The binder covers a mostly β-strand surface on a cadherin domain of human Protocadherin-11 X-linked, where nonpolar side chains lie among polar ones such as threonine, glutamine and histidine.

Target sequence: KETEIEVSIPENAPVGTSVTQLHATDADIGENAKIHFSFSNLVSNIARRLFHLNATTGLITIKEPLDREETPNHKLLVLASDGGLMPARAMVLVNVTDVNDNVPSI

Starting design, a 65-residue minibinder: MKILAIHTEKGAKEQLRLIRKSKDPAKVAKRFLRRYRKNFPGNNPEAFARFIAGLEKIVAEAEAS

A model of the two together, with the target as the first chain:
Amino acid sequence: KETEIEVSIPENAPVGTSVTQLHATDADIGENAKIHFSFSNLVSNIARRLFHLNATTGLITIKEPLDREETPNHKLLVLASDGGLMPARAMVLVNVTDVNDNVPSI
Amino acid sequence: MKILAIHTEKGAKEQLRLIRKSKDPAKVAKRFLRRYRKNFPGNNPEAFARFIAGLEKIVAEAEAS
């Protein structure tokens, strides 16, 4: 029932890199009310530090350098509301990928 | 209401499918083009380019008829 979105981003991606662009749609694809995106309160403090979600556009970007050895996977539960009582939910699974590491890694 | 990631292959395909099922696919596709016309640097720019091309195809099909 809950949408799962899986994306990968290399650990050397610079700050400001777009992770993914979210879009909220309804069943009839009509003229939509303004949509407000937010991270659920269940999203970890680490993820909130590393990722920015634009509440108006739904664009997720990197705020701080990623470190695969620190946290290789992030779970970003996103809510989208049009002002109704039941926001849409999606789990954004961000996999931080290894970028052609040297054989001896730390 | 559904949340999709439009610059992944899966999300782009699903969004295009939903647009084609809508009451006026060309109108919706034009709205998406106006909103997303800038190509943004992400980790999958090819998937995004295919999404944009899919929107343009929907519009072109309507204008040809």

All structures and outcomes here are computed, and none is measured. Each step edits the incumbent, the best design so far.

## Step 1: L4H

Problem: What does L4H, in the binder's first strand, do to the starting design?

Solution: Predicted binding is reduced, and Leu4 stays. Neither design can be placed reliably on the target, so contacts offer no explanation.

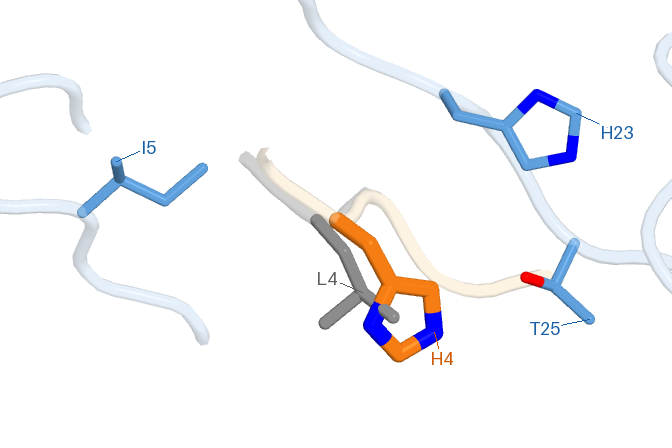
L4H, with the old side chain gray, the new one orange, and target Ile5, His23 and Thr25 blue. In every panel, a dashed line is a polar contact in that particular model; a bond that most other predictions lack is treated as absent in the text.

## Step 2: K2R/Q15M

Problem: How does the design fare with K2R/Q15M, in the strand and first helix?

Solution: Predicted binding is improved, and both edits are kept. A credible pose appears, with binder Arg2 hydrogen-bonded backbone to backbone with target Thr25, and binder Met15 against target His23. Either edit could be responsible.

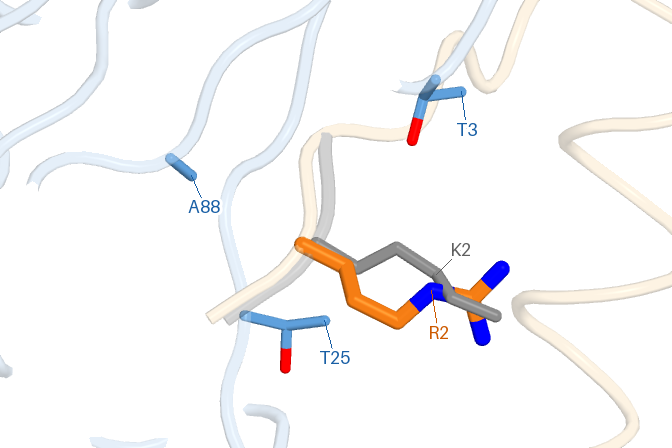
K2R beside target Thr3, Thr25 and Ala88.

## Step 3: I6L/H7T

Problem: What follows from I6L/H7T, in the loop after the strand?

Solution: Predicted binding is greatly improved, making this the incumbent. Binder Leu6 keeps the backbone bond to target Gln21 but leans on His23 instead, which binder Met15 leaves. Where binder His7 only rested against Gln21, Thr7 also hydrogen-bonds to that residue's backbone and to target Thr20. A small polar side chain plausibly suits this spot, though the edits are not separated.

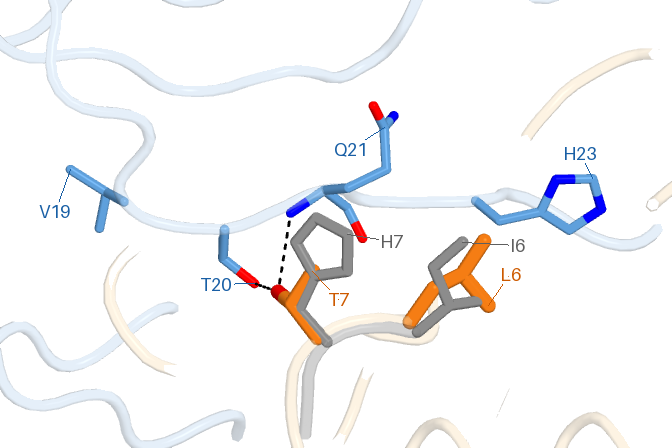
I6L/H7T with target Thr20, Gln21 and His23.

## Step 4: I19K/F32I

Problem: I19K/F32I adds a charge to the first helix and removes a ring from the second. What happens?

Solution: Predicted binding is sharply reduced, with no reliable pose. In the incumbent, Phe32 lies against target His23, while Ile19 only grazes target Ile29. Losing the ring contact may matter, as may replacing a nonpolar helix residue with lysine.

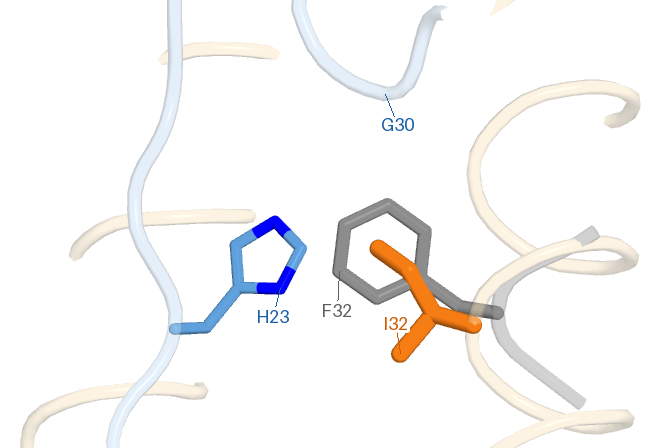
F32I laid onto the earlier pose, near target His23 and Gly30.

## Step 5: L6Q/T8Y

Problem: What comes of L6Q/T8Y, both in the loop after the strand?

Solution: Predicted binding is greatly reduced, and the binder's placement becomes uncertain. Glutamine may be a poor substitute for leucine's nonpolar contact with target His23. Tyrosine may also be too large where binder Thr8 skimmed target Ile5, Glu6, Val7 and Thr20.

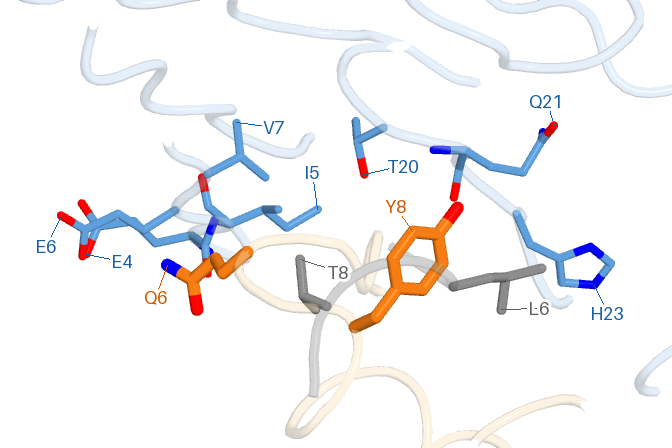
L6Q/T8Y laid onto the earlier pose, near target Ile5, Glu6, Val7, Gln21 and His23.

## Step 6: F40P

Problem: How does the design respond to F40P, in a later loop?

Solution: Predicted binding is essentially unchanged, so Phe40 stays. Its ring rested on target Ser18, Thr20 and Leu59, whereas proline merely brushes Ser18, and binder Thr7 stops nestling against target Gln21. These contacts appear dispensable.

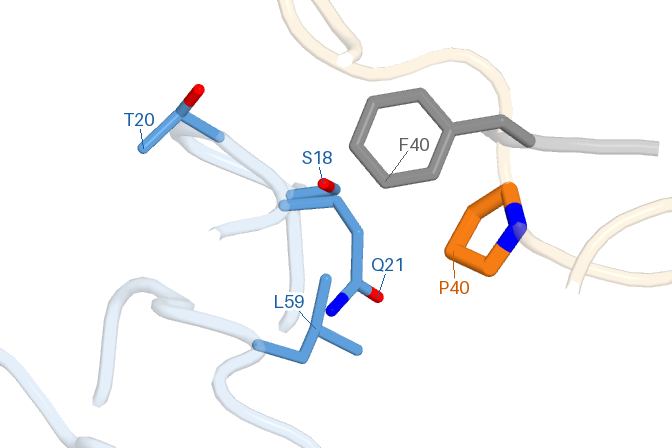
F40P with target Ser18, Thr20, Gln21 and Leu59.

## Step 7: L6M/V28L

Problem: L6M/V28L keeps a loop position and a second-helix position nonpolar. What results?

Solution: Predicted binding is reduced. Binder Met6 retains the backbone bond and touches target Gln21 as well as His23, while binder Leu28 closes on target Ile29. Other contacts form too, but hydrogen bonds vanish from binder Thr7 to the Gln21 backbone and from binder Tyr36 to His23. Those losses may outweigh the added packing.

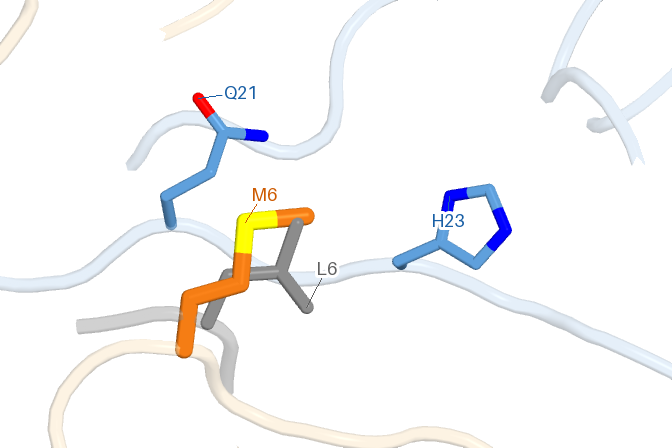
L6M beside target Gln21 and His23.

## Step 8: M1H/I3Y

Problem: What happens when M1H/I3Y puts rings at the N-terminus and in the strand?

Solution: Predicted binding is greatly reduced, and no dependable pose remains. Binder Ile3 occupied a largely nonpolar target patch including Leu22, Val78, Ala80 and Ala90, with binder Met1 alongside on target Ala24, Ile35 and Ala88. Rigid, more polar rings probably fit poorly, though neither edit is tested alone.

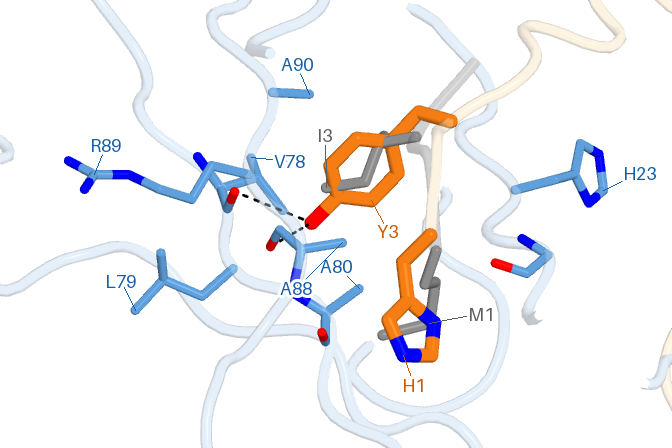
M1H/I3Y with target Thr25, Val78, Ala80, Ala88 and Ala90.

## Step 9: R2L/T7H

Problem: R2L/T7H removes a strand charge and returns histidine to the loop. How does it compare?

Solution: The pair leaves predicted binding reduced. Binder Leu2 keeps the backbone bond to target Thr25. Binder His7 still bonds to the target's Gln21 backbone but not to Thr20, and binder Ile3 leaves target Val78. Despite new contacts elsewhere, the missing Thr20 bond is a plausible cause.

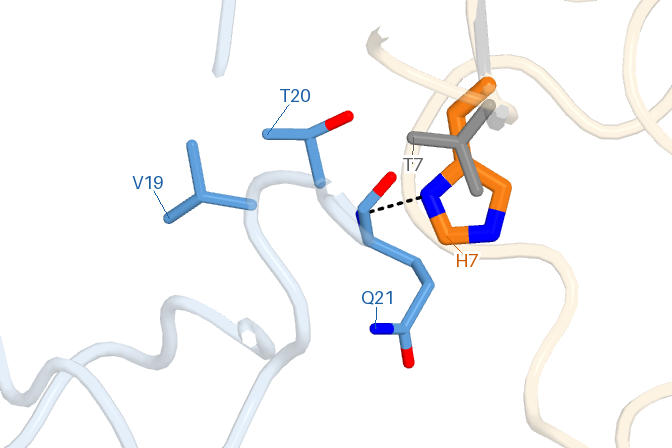
T7H beside target Val19, Thr20 and Gln21.

## Step 10: M1G/S22T

Problem: What is the effect of M1G/S22T, which strips the first side chain and enlarges a loop residue?

Solution: Predicted binding is about unchanged, and the incumbent stands. Glycine gives up methionine's broad contact around target Ala24, Ile35 and Ala80, while binder Thr22 reaches target Ile29 and binder Arg2 gains a hydrogen bond to target Thr25. Either Met1 contributes little or the gains compensate.

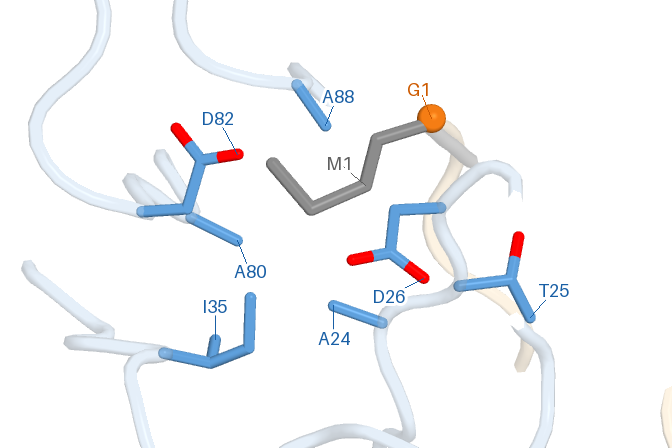
M1G with target Ala24, Thr25, Asp26, Ile35 and Ala88.

## Step 11: I19E/R31A

Problem: I19E/R31A makes the binder's helices more negative. What follows?

Solution: Predicted binding is heavily reduced, with no trustworthy pose. Both original residues only skimmed the target around Ile29, so contacts explain little. The edits may instead disturb the binder's fold.

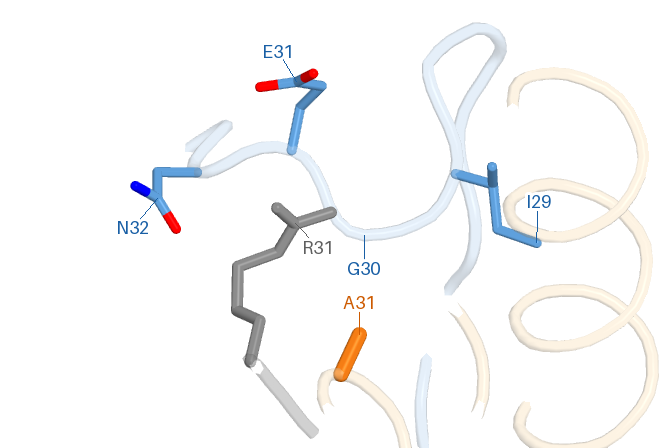
R31A laid onto the earlier pose, near target Ile29, Gly30 and Glu31.

## Step 12: I3D/F40Y

Problem: How does I3D/F40Y fare, with an acid in the strand and an extra hydroxyl in the later loop?

Solution: Predicted binding is greatly reduced, and the pose becomes unreliable. Burying a charge where binder Ile3 met target Leu22 and Val78 should be costly. That is the likelier cause, since position 40 tolerated proline, but tyrosine may contribute.

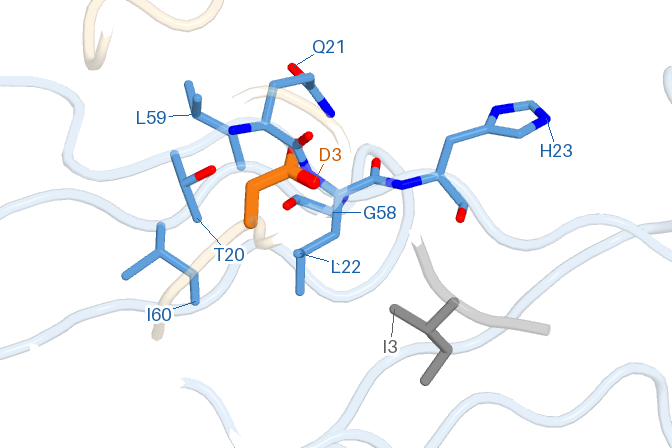
I3D laid onto the earlier pose, near target Gln21, Leu22 and His23.

## Step 13: V28I/P41S

Problem: What does V28I/P41S, in the second helix and the loop beyond, do?

Solution: It leaves predicted binding roughly unchanged, and neither edit is kept. Binder Ile28 meets target Ile29 more fully than valine did, while binder Ser41, like proline, hardly reaches target Ser18. Extra contact with Ile29 seems to bring little.

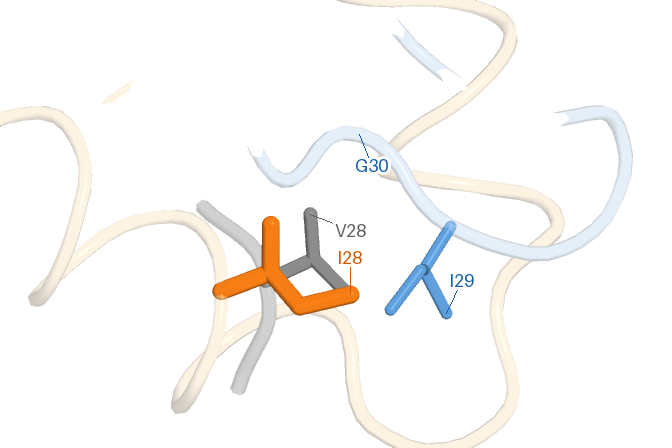
V28I beside target Ile29 and Gly30.

## Step 14: M1W/L6Y

Problem: M1W/L6Y places aromatic residues on either side of the strand. What is the result?

Solution: Predicted binding is sharply reduced, and the binder has no clear placement. Tryptophan may crowd methionine's site near target Ala24 and Ile35, or tyrosine may not fit leucine's place against target His23.

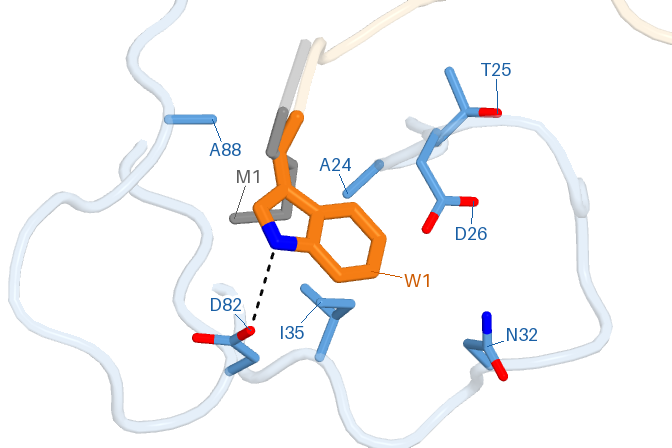
M1W with target Ala24, Thr25, Ile35 and Asp82.

## Step 15: T7D

Problem: What happens when T7D puts an acid in the loop after the strand?

Solution: Predicted binding is improved, and Asp7 joins the incumbent. It keeps threonine's hydrogen bonds to target Thr20 and the Gln21 backbone, and now fits against Thr20 as well as Gln21. Its short carboxylate may accept hydrogen bonds particularly well here.

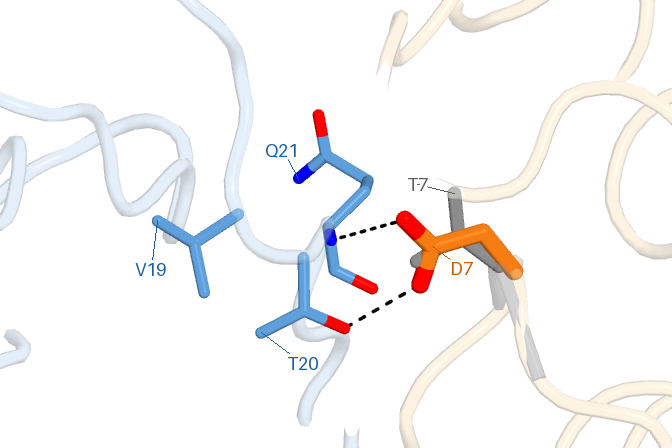
T7D beside target Val19, Thr20 and Gln21.

## Step 16: D7Y

Problem: How does the same position respond to a ring, with D7Y?

Solution: Predicted binding is greatly reduced, so Asp7 stays. Tyrosine still touches target Thr20 and Gln21 but hydrogen-bonds to neither. Binder Tyr36 and Asn43 also lose packing against target His23 and Val19, respectively. Contact alone apparently cannot replace these bonds.

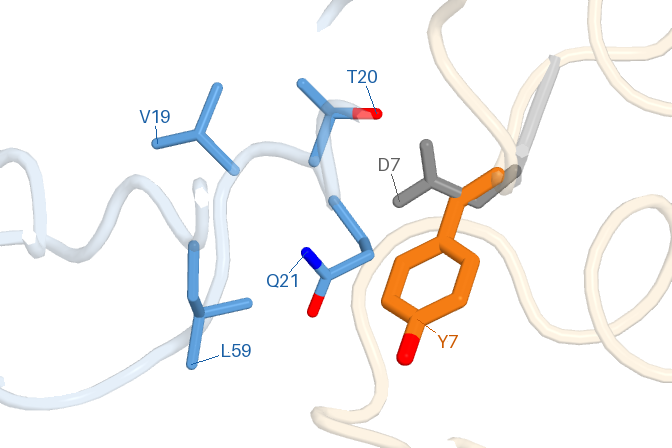
D7Y with target Val19, Thr20, Gln21 and Leu59.

## Step 17: L4Q/F32N

Problem: What comes of L4Q/F32N, which puts amides in the strand and second helix?

Solution: Predicted binding is strongly reduced. Binder Gln4 keeps the backbone bond to target His23, but binder Asn32 scarcely reaches that residue, and binder Asn43 loses its hold on target Ile9 and Ser18. Less nonpolar cover around His23 may loosen the wider interface.

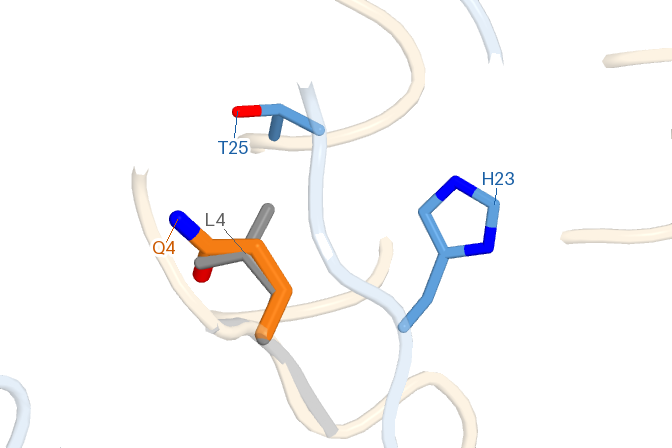
L4Q beside target His23 and Thr25.

## What the target wants

The best design is the incumbent from step 15, carrying K2R/I6L/H7D/Q15M. Its predicted binding is greatly improved over the start, and its interface is modelled with confidence.

Final sequence: MRILALDTEKGAKEMLRLIRKSKDPAKVAKRFLRRYRKNFPGNNPEAFARFIAGLEKIVAEAEAS

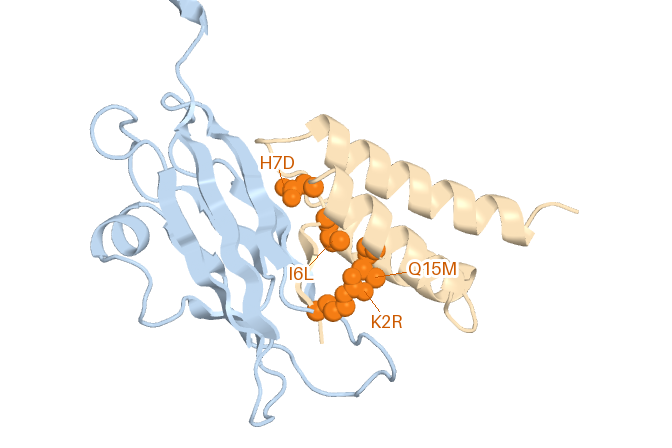
The final complex, with the target pale blue, the binder pale orange, and side chains that differ from the start as orange spheres.

The predictions favor a binder that pairs its backbone with the target's strand, here through Arg2, Leu4 and Leu6 opposite target Thr25, His23 and Gln21. The clearest side-chain preference is at binder position 7: a short polar residue that hydrogen-bonds to target Thr20 and the Gln21 backbone, with aspartate ahead of threonine and tyrosine far behind.

Less certainly, because most edits came in pairs, they favor aliphatic Ile3 in the target's Leu22 and Val78 patch, leucines at binder positions 4 and 6, and the Phe32 ring against target His23. Binder Tyr36, Asn39 and Asn43 add hydrogen bonds but are never varied.

The predictions argue against charge or bulk at position 3, polar replacements at 4, 6 and 32, and possibly charge at 19. Positions 40 and 41 look more forgiving, and extra packing against target Ile29 shows no predicted benefit.